Antibody Mutations on the Helical Face of a Phage Tail Assembly Protein

Our target was a phage tail assembly protein from Burkholderiaceae, possibly one domain of a longer chain: MNQPDEKTIPLRKPVKLGSGESEVVYDKLPLREPTAGELDKATSTGGSNIGIGITLIHLVSGLPKSAVEKLSQRDFAEANEYLAGFTDDGPTASAT
The starting binder was an antibody Fv, a heavy chain variable domain (HC) and a light chain variable domain (LC), each numbered straight through from its first residue: VH: QVQLVQSGAEVKKPGASVKVSCKASGYTFTRSYMHWVRQAPGQGLEWIGKIRTDTDVTHFNQKFEDRATLTVDRSTSTVYMELSSLRSEDTAVYYCAKNYKARFDYWGQGTTVTVSS VL: DIQMTQSPSSLSASVGDRVTITCRTSGNVLFRPAWYQQKPGKAPKLLIYNADTLADAVPSRFSGSGSGTDYTLTISSLQPEDFATYYCQHGGWGTSTFGGGTKVEIK

A model of the two together, with the target as the first chain:
């Protein structure tokens, strides 16, 4: 299945940072194909597979890391599934 | 059709190094990960590491981080796995495997590495 | 890193039996596990990916399910060619991990 070059995920659970008048609300997650440098930076920082995913989403979406850390598990999973479509070769293997 | 063809069996002494090749064909070699997995006799599968074939970015199982090296020759679509400071417990069949969305859809035939004095 | 605990380590079954193999992860996984079949002297073969989706040319008697930290592979009616060792696997952005394997033997 082909995937779009860009995707904005409407968040099932908006993310709120700060309080009172300084509160910032994130209700969308704009994603696109990562650059080679972004993938390298995210993966070379070490840490867990989940931590790499947080960093990659931060780099490609522009959302602060602290906001990405507050994404619902379903929104976080959807984001990583979309991004994984760019880091693997497509199924040329289906050609026989 | 996708093929991963590995180099032949190796016999090594403790303390030596081994370099196993995996030549890929039948798909777009760049923009993909090549993984290495080994299996000691009578044992389970053990993931060694991976390399991204266009950027050379690597990840390793912590167990192998200080002894394993992965390299790519893009002109021949070949990945190399080198394991240094060999011990008898490194005796295993070594596989390369093609990644697709975090799983291994094609595997090389395996390369037997025997480490004995 | 996520650890994969597979059970049982071995089982004996007869042709026609329903076989269930479990894989428990040490934490929630981001990329849902895959399952592999391996016969002696052969490379592993992908059976199931994304926890529940059959790979190409895999018989429909194989199925996968699960969520969170608990995943299962089921063979609904065991056939002679299904006596093999089965592995679950988790991959991610960085590292990958296999379960310890389940050897399915003829009773």
């Amino acid at each position: 299945m082909n995937q779009p070059d860009e995707k904005t995920i409407p968040l099932r659970k908006p993310v709120k940072l700060g309080s009172g008048e300084s509160e910032v609300v994130y209700d969308k997650l704009p994603l696109r194909e990562p650059t080679a440098g972004e993938l390298d930076k995210a993966t070379s920082t070490g840490g867990s597979n989940i931590g790499i995913g947080i960093t990659l989403i931060h780099l490609v979406s522009g959302l602060p890391k602290s906001a990405v850390e507050k994404l619902s598990q379903r929104d976080f999973a959807e984001a990583n599934e979309y991004l994984a479509g760019f880091t693997d070769d497509g199924p040329t293997a289906s050609a026989t | 059709q996708v093929q991963l063809v590995q180099s032949g069996a190796e016999v090594k002494k403790p303390g030596a190094s081994v370099k196993v090749s995996c030549k890929a064909s039948g798909y777009t070699f760049t923009r993909s990960y090549m993984h290495w997995v080994r299996q000691a006799p009578g044992q389970g599968l053990e993931w060694i590491g991976k390399i991204r074939t266009d950027t050379d970015v690597t990840h390793f199982n912590q167990k192998f981080e200080d002894r394993a090296t992965l390299t790519v020759d893009r002109s021949t679509s070949t990945v190399y796995m080198e394991l240094s400071s060999l011990r008898s417990e490194d005796t295993a069949v070594y596989y390369c495997a093609k990644n697709y969305k975090a799983r291994f859809d094609y595997w090389g035939q395996g390369t037997t590495v025997t480490v004995s004095s | 890193d996520i650890q994969m605990t597979q059970s049982p380590s071995s089982l004996s079954a007869s042709v026609g039996d329903r076989v269930t193999i479990t894989c428990r992860t040490s934490g929630n996984v981001l990329f849902r596990p895959a399952w592999y079949q391996q016969k002696p002297g052969k490379a592993p073969k992908l059976l199931i990916y994304n926890a529940d989706t059959l790979a190409d040319a895999v018989p429909s008697r194989f199925s996968g399910s699960g969520s969170g930290t608990d995943y299962t592979l089921t063979i609904s009616s065991l056939q002679p060619e299904d006596f093999a060792t089965y592995y679950c696997q988790h991959g991610g952005w960085g590292t990958s991990t296999f379960g310890g394997g389940t050897k399915v033997e003829i009773k």

The binder sat on two stretches of target helix and the loop after them. One stretch ran from L39 to L56, the other from Q73 to T87, and the loop covered D88 to S94. Two features stood out. Target residues L39, I52, L56, L83 and A84 formed a greasy patch, and LC W93 packed there while hydrogen bonding to target N80. Close by, target E81, D88 and D89 made an acidic edge, faced mostly by the third HC loop. Further out, HC R31 formed a salt bridge with target E33.

Structures and outcomes alike were computed from modelled interfaces, not measured at the bench. Each mutation was made on the best design so far.

1. The first trial was HC T28->K, in the first HC loop. T28 had only grazed target D89 and T92. The mutation is predicted to leave binding about where it was, so the starting design stayed in place. K28 packed against D89, and nearby HC K98 gained a hydrogen bond to the D89 backbone. Lysine's positive charge suits an acidic neighbor, but no salt bridge was modelled, which may be why so little changed.

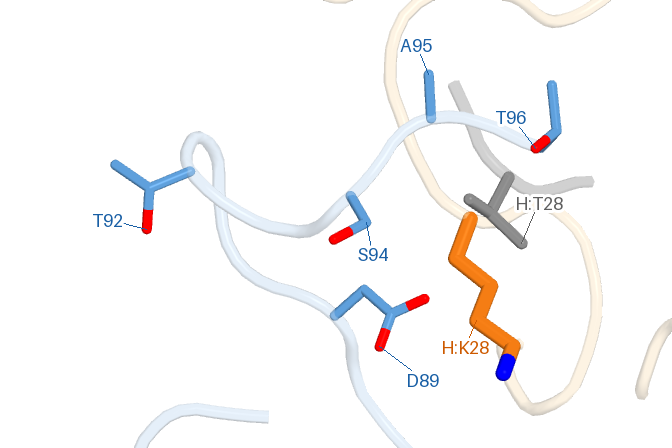
Close-up of HC T28->K with target D89 and T92; the old side chain is gray, the new one orange and the target's residues blue. The close-ups each come from a single predicted structure, whose polar contacts are dashed; the description keeps to bonds found in a majority of the models.

2. Next came LC G94->K, in the third LC loop. G94 held target N49 through a backbone hydrogen bond. Binding is predicted to be essentially unchanged, and the mutation was not kept. K94 preserved that backbone bond and packed on target I52, while across the interface HC R31 lost its salt bridge with E33, and HC R52 and V57 lost their packing. Those gains and losses may have roughly cancelled.

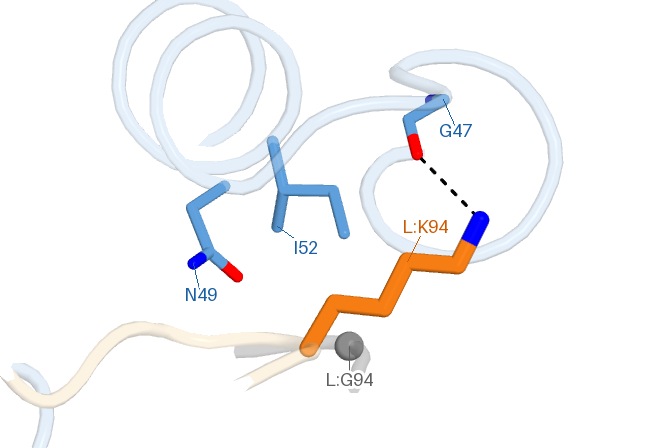
Close-up of LC G94->K with target N49 and I52.

3. The third trial was HC Y100->R, in the third HC loop, where Y100 packed on target D88 and P91. This one is predicted to bind about as tightly as the best design so far, which stayed as it was. R100 made only light contact with D89, and neighboring HC N99 lost its hydrogen bond to D88. Arginine's positive charge near the acidic edge possibly made up for the lost aromatic packing.

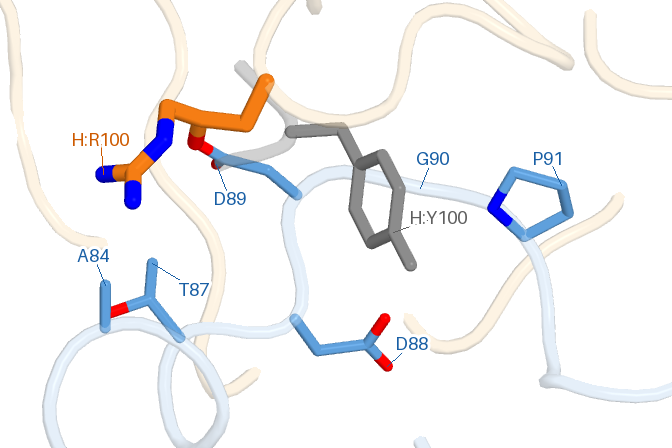
Close-up of HC Y100->R with target D88, D89 and P91.

4. Then LC L30->V, in the first LC loop. L30 packed on target F76 and N80. The mutation is predicted to improve binding, and it was carried forward. V30 packed on N49, I50 and N80, and LC T95 added a hydrogen bond to N49, though HC V57 let go of D40. A plausible reading is that the smaller, still nonpolar side chain settled better between the two helices.

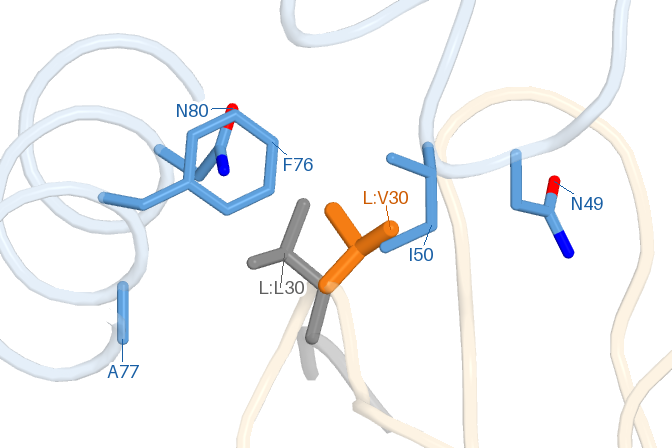
Close-up of LC L30->V with target N49, I50, F76 and N80.

5. With V30 in place, the fifth trial was HC A102->F, in the third HC loop. A102 had no steady contact with the target. The mutation is predicted to stabilize the complex, and it became part of the best design so far. F102 packed on target A84 and T87. Two contacts elsewhere were lost, HC T28 with D89 and LC W93 with N80. The likely gain is nonpolar surface, which a large aromatic ring offers and alanine's single methyl does not.

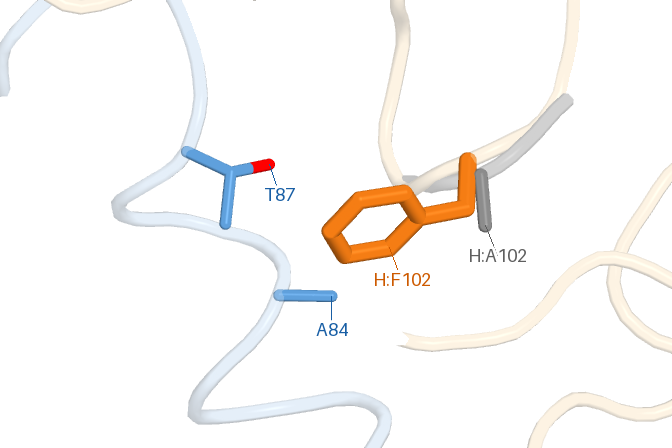
Close-up of HC A102->F with target A84 and T87.

6. The sixth trial paired HC G26->M with HC N99->F. G26 had no steady contact, while N99 hydrogen bonded to target T87 and D88. Together they are predicted to destabilize the complex severely, and neither was kept. M26 only brushed P91 and F99 touched nothing steadily. The salt bridge between HC R103 and target E81 also disappeared. Phenylalanine cannot replace asparagine's side-chain hydrogen bonds, which may be part of the story, but the pair leaves the blame unassigned.

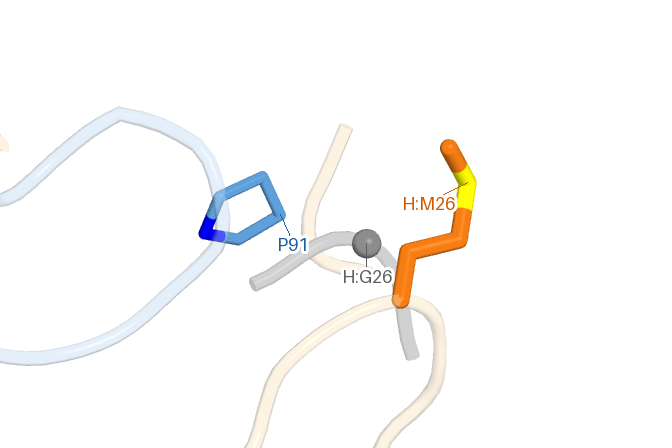
Close-up of HC G26->M near target P91, with the old binder laid onto the new pose.

7. Next was HC K101->W. K101, in the third HC loop, packed on target A84 and G85. The mutation is predicted to impair binding, and the best design so far was retained. Oddly, W101 made more contacts than lysine had: it packed on E81, A84, G85 and D88 and hydrogen bonded to the E81 backbone. HC H59 and N99 each lost a hydrogen bond. The contact list alone doesn't settle it, but giving up a positive charge beside E81 and D88 is a reasonable suspect.

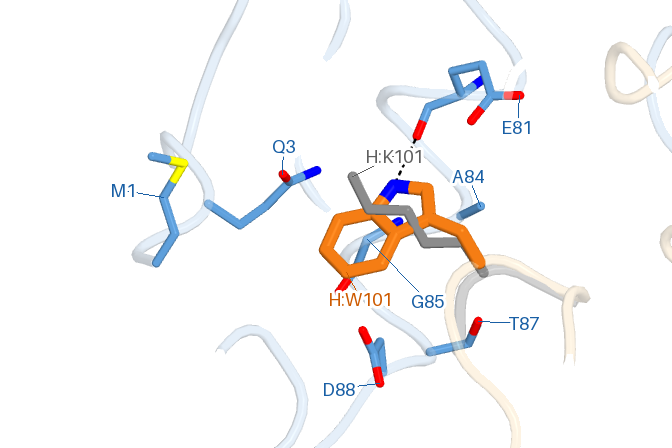
Close-up of HC K101->W with target E81, A84, G85 and D88.

8. The eighth trial combined HC R52->Y, in the second HC loop, with HC N99->S. R52 packed on target L39, and N99 hydrogen bonded to T87 and D88. The pair is predicted to bind more tightly, and both mutations were carried forward. Y52 packed on L39 and T87, whereas S99 barely met D88. HC T28 and Y100 picked up contacts with D89 and D88. Tyrosine's aromatic ring probably suits the nonpolar L39, but the two mutations' shares can't be separated here.

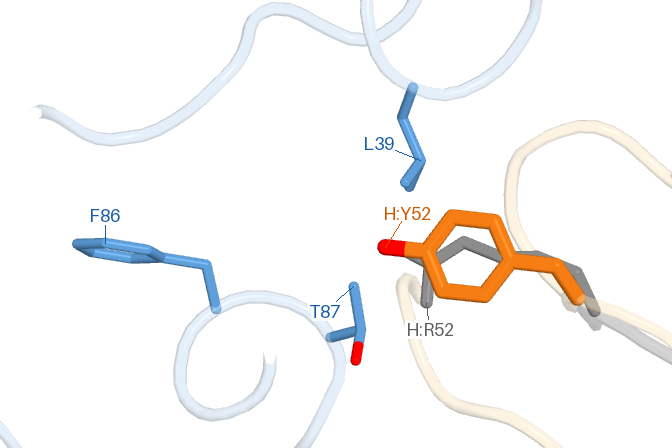
Close-up of HC R52->Y with target L39 and T87.

9. On that new background came HC Y33->W plus HC D105->V. Y33 packed on target T87, and D105 hardly reached T92. The pair is predicted to make no real difference, so it was not adopted. W33 packed on T43 and formed a backbone hydrogen bond to D88, while V105 had no steady contact. HC Y27 dropped its packing on D89. Tryptophan is aromatic like tyrosine, which may explain why it was tolerated.

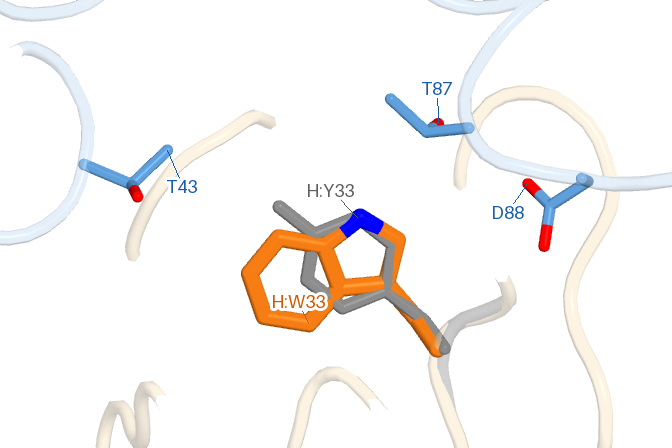
Close-up of HC Y33->W with target T43, T87 and D88.

10. The tenth trial joined HC K101->A and LC F31->N. K101 now packed on target E81 and A84, its side chain hydrogen bonded to the E81 backbone, and its own backbone bonded to D88. LC F31 packed on N80, E81 and A84. The double mutant is predicted to bind far more weakly, and it was set aside. A101 kept the A84 packing and the backbone bond, but N31 had no steady contact. A long charged chain and an aromatic ring both went at once, so either loss, or both, could be responsible.

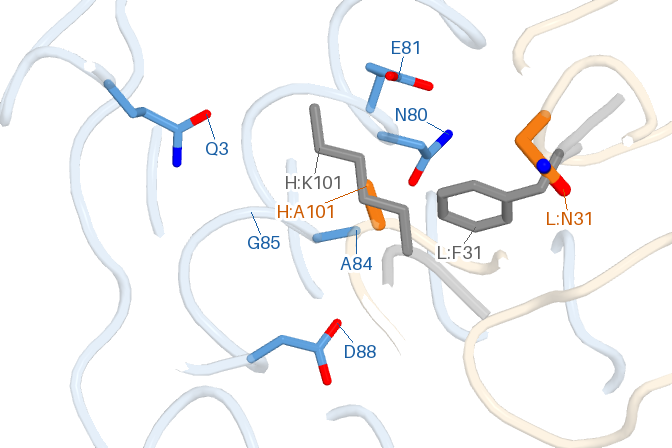
Close-up of HC K101->A and LC F31->N with target N80, E81, A84 and D88.

11. HC Y33->W returned, this time with LC R32->L in the first LC loop. Y33 packed on target T87, and R32 lightly touched E81. The combination is predicted to impair binding, and it was dropped. W33 still packed on T87, and L32 found Q73 and A77. Meanwhile HC Y52 lost L39 and HC V57 lost T43. Because Y33->W had done no harm alongside D105->V, suspicion leans toward R32->L, which removed a positive charge near E81, but it was not tried alone.

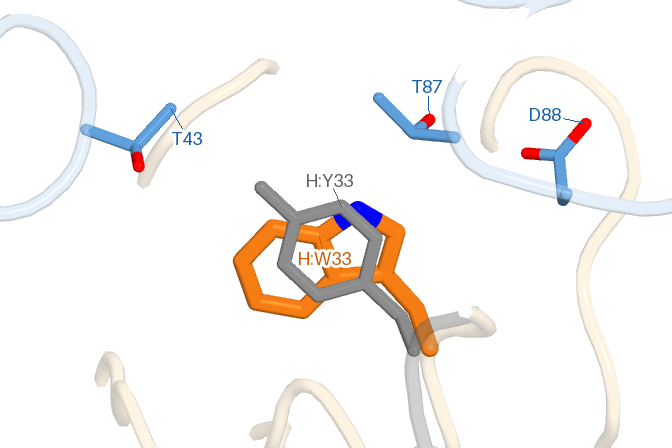
Close-up of HC Y33->W with target T43, T87 and D88.

12. The twelfth trial was LC G92->F, in the third LC loop, where G92 scarcely met target N49. It is predicted to bind more weakly, and G92 stayed. On paper F92 looked busy, packing on N49, I50, F76 and N80. But LC V30 lost its contacts with I50 and N80, which suggests that the bulky ring displaced a neighbor already doing that job.

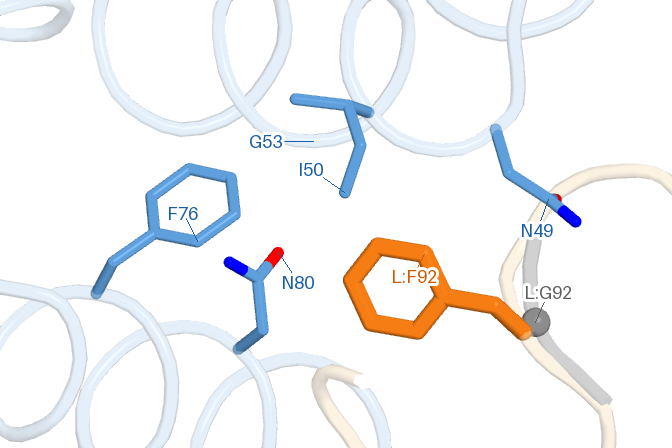
Close-up of LC G92->F with target N49, I50, F76 and N80.

13. HC D105->V was then tried by itself. D105 had only a faint contact with target T92. No meaningful change in binding is predicted, and the best design so far stood. V105 had no steady contact, and HC K101 gained packing on G85. A residue that contributes little contact probably has little to lose.

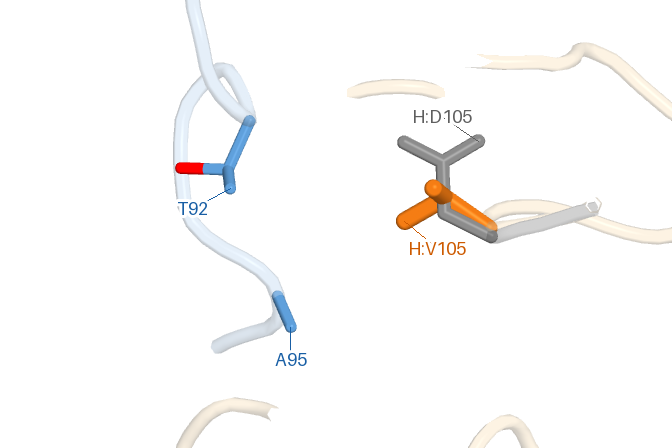
Close-up of HC D105->V with target T92.

14. HC Y52->V revisited the second HC loop. Y52 packed on target L39 and T87. The mutation is predicted to destabilize the complex, and the tyrosine was kept. V52 had no steady contact, and HC Y27 and V57 lost theirs with D89 and T43. Valine is nonpolar too, but it is probably too small to replace the tyrosine's reach.

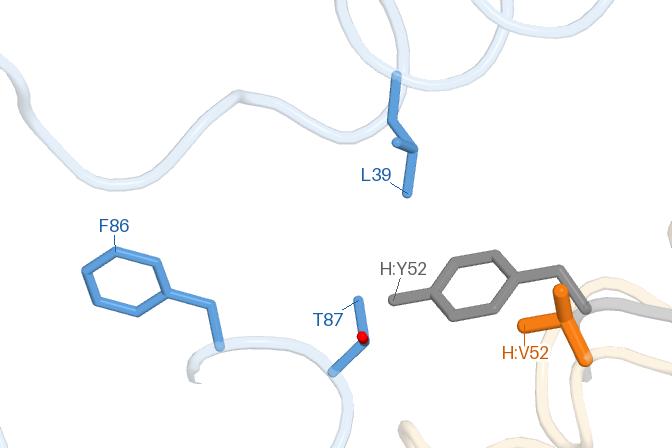
Close-up of HC Y52->V with target L39 and T87.

15. Next, LC T95->S, a small trim in the third LC loop. T95 held target N49 by a backbone hydrogen bond. Binding is predicted to stay level, and the mutation was not taken up. S95 made the same backbone bond, which doesn't rely on the side chain, and that fits the flat result.

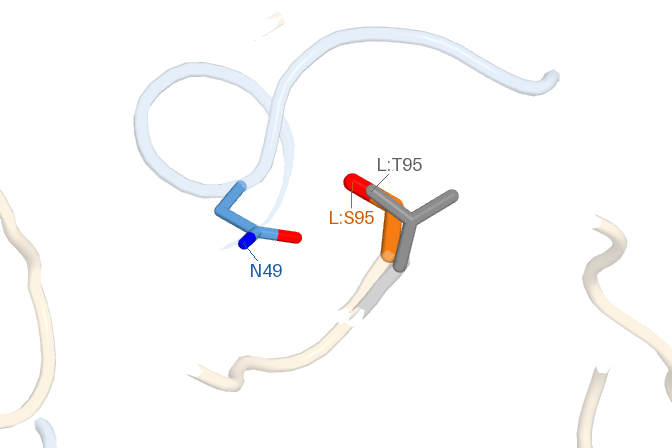
Close-up of LC T95->S with target N49.

16. HC D105->V came back together with LC G94->A. D105 faintly touched target T92, and G94 gave N49 a backbone hydrogen bond. The pair is predicted to be neutral, and was not carried forward. A94 kept its bond and packed on N49, and LC W93 added a backbone bond there. HC Y100 and K101 each lost a contact with D88. Alanine adds only a methyl group, so a small effect is unsurprising.

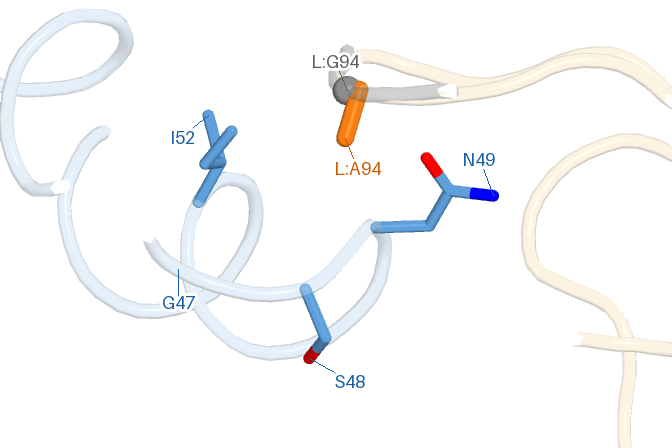
Close-up of LC G94->A with target N49.

17. HC Y33->W was now tested alone, with Y33 packing on target T87. It is predicted to match the best design so far without surpassing it, so Y33 remained. W33 packed on T43 and T87 and hydrogen bonded to T87 and D88, but HC K101 lost its backbone bond to D88. That trade may account for the level result, which also strengthens the suspicion about R32->L in trial 11.

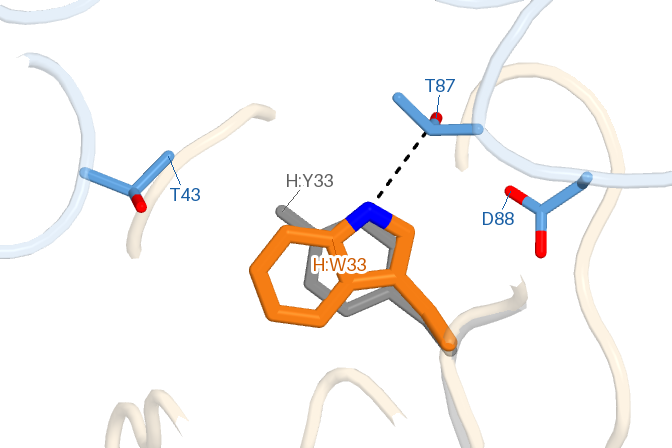
Close-up of HC Y33->W with target T43, T87 and D88.

18. The last trial was LC D56->S, in the second LC loop. The D56 side chain hydrogen bonded to the backbone of target S94 and packed on that residue. Binding is predicted to be much the same, and D56 was retained. S56 instead formed a backbone-to-backbone hydrogen bond with A93 and packed on it. One polar contact seems to have stood in for another.

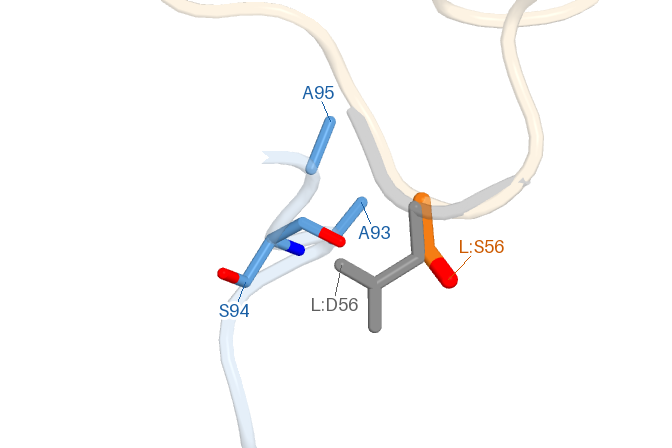
Close-up of LC D56->S with target A93 and S94.

The overall best was therefore the design from trial 8, carrying LC L30->V, HC A102->F, HC R52->Y and HC N99->S. It is predicted to bind far more tightly than the start: VH: QVQLVQSGAEVKKPGASVKVSCKASGYTFTRSYMHWVRQAPGQGLEWIGKIYTDTDVTHFNQKFEDRATLTVDRSTSTVYMELSSLRSEDTAVYYCAKSYKFRFDYWGQGTTVTVSS VL: DIQMTQSPSSLSASVGDRVTITCRTSGNVVFRPAWYQQKPGKAPKLLIYNADTLADAVPSRFSGSGSGTDYTLTISSLQPEDFATYYCQHGGWGTSTFGGGTKVEIK

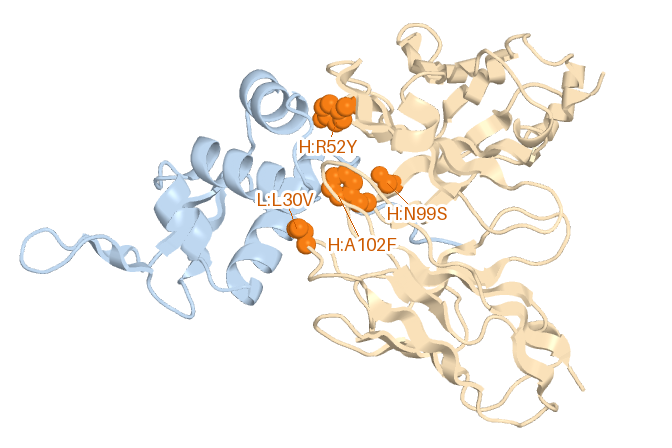
The whole final complex, with the target pale blue, the binder pale orange and the side chains that differ from the start shown as orange spheres.

So what does this target seem to want? Over the greasy patch, the predictions favor nonpolar and aromatic side chains of the right size. LC W93 filled its center throughout and was never mutated, so its importance is inferred from contacts alone. Around it, phenylalanine was favored over alanine at HC 102, and valine over leucine at LC 30. Tyrosine at HC 52 was favored over valine, while its advantage over arginine was seen only together with N99->S.

Along the acidic edge, the predictions favor keeping lysine at HC 101: tryptophan weakened predicted binding, and alanine did so in a pair. HC R103, in a salt bridge with target E81, fits the same pattern but was never changed. LC R32 may help too, though its loss was tested only in company.

Several positions looked forgiving. HC 28, 33 and 105, and LC 56, 94 and 95, accepted the changes tried with little predicted effect, as did HC 100 in the starting design.

The predictions advise against a bulky ring at LC 92, where glycine leaves room for V30. They also urge caution with phenylalanine at HC 99 and asparagine at LC 31, each seen only in a badly weakened pair. The broader lesson is that more contacts did not guarantee a better design: W101 and F92 both gained them, and both were predicted to bind more weakly.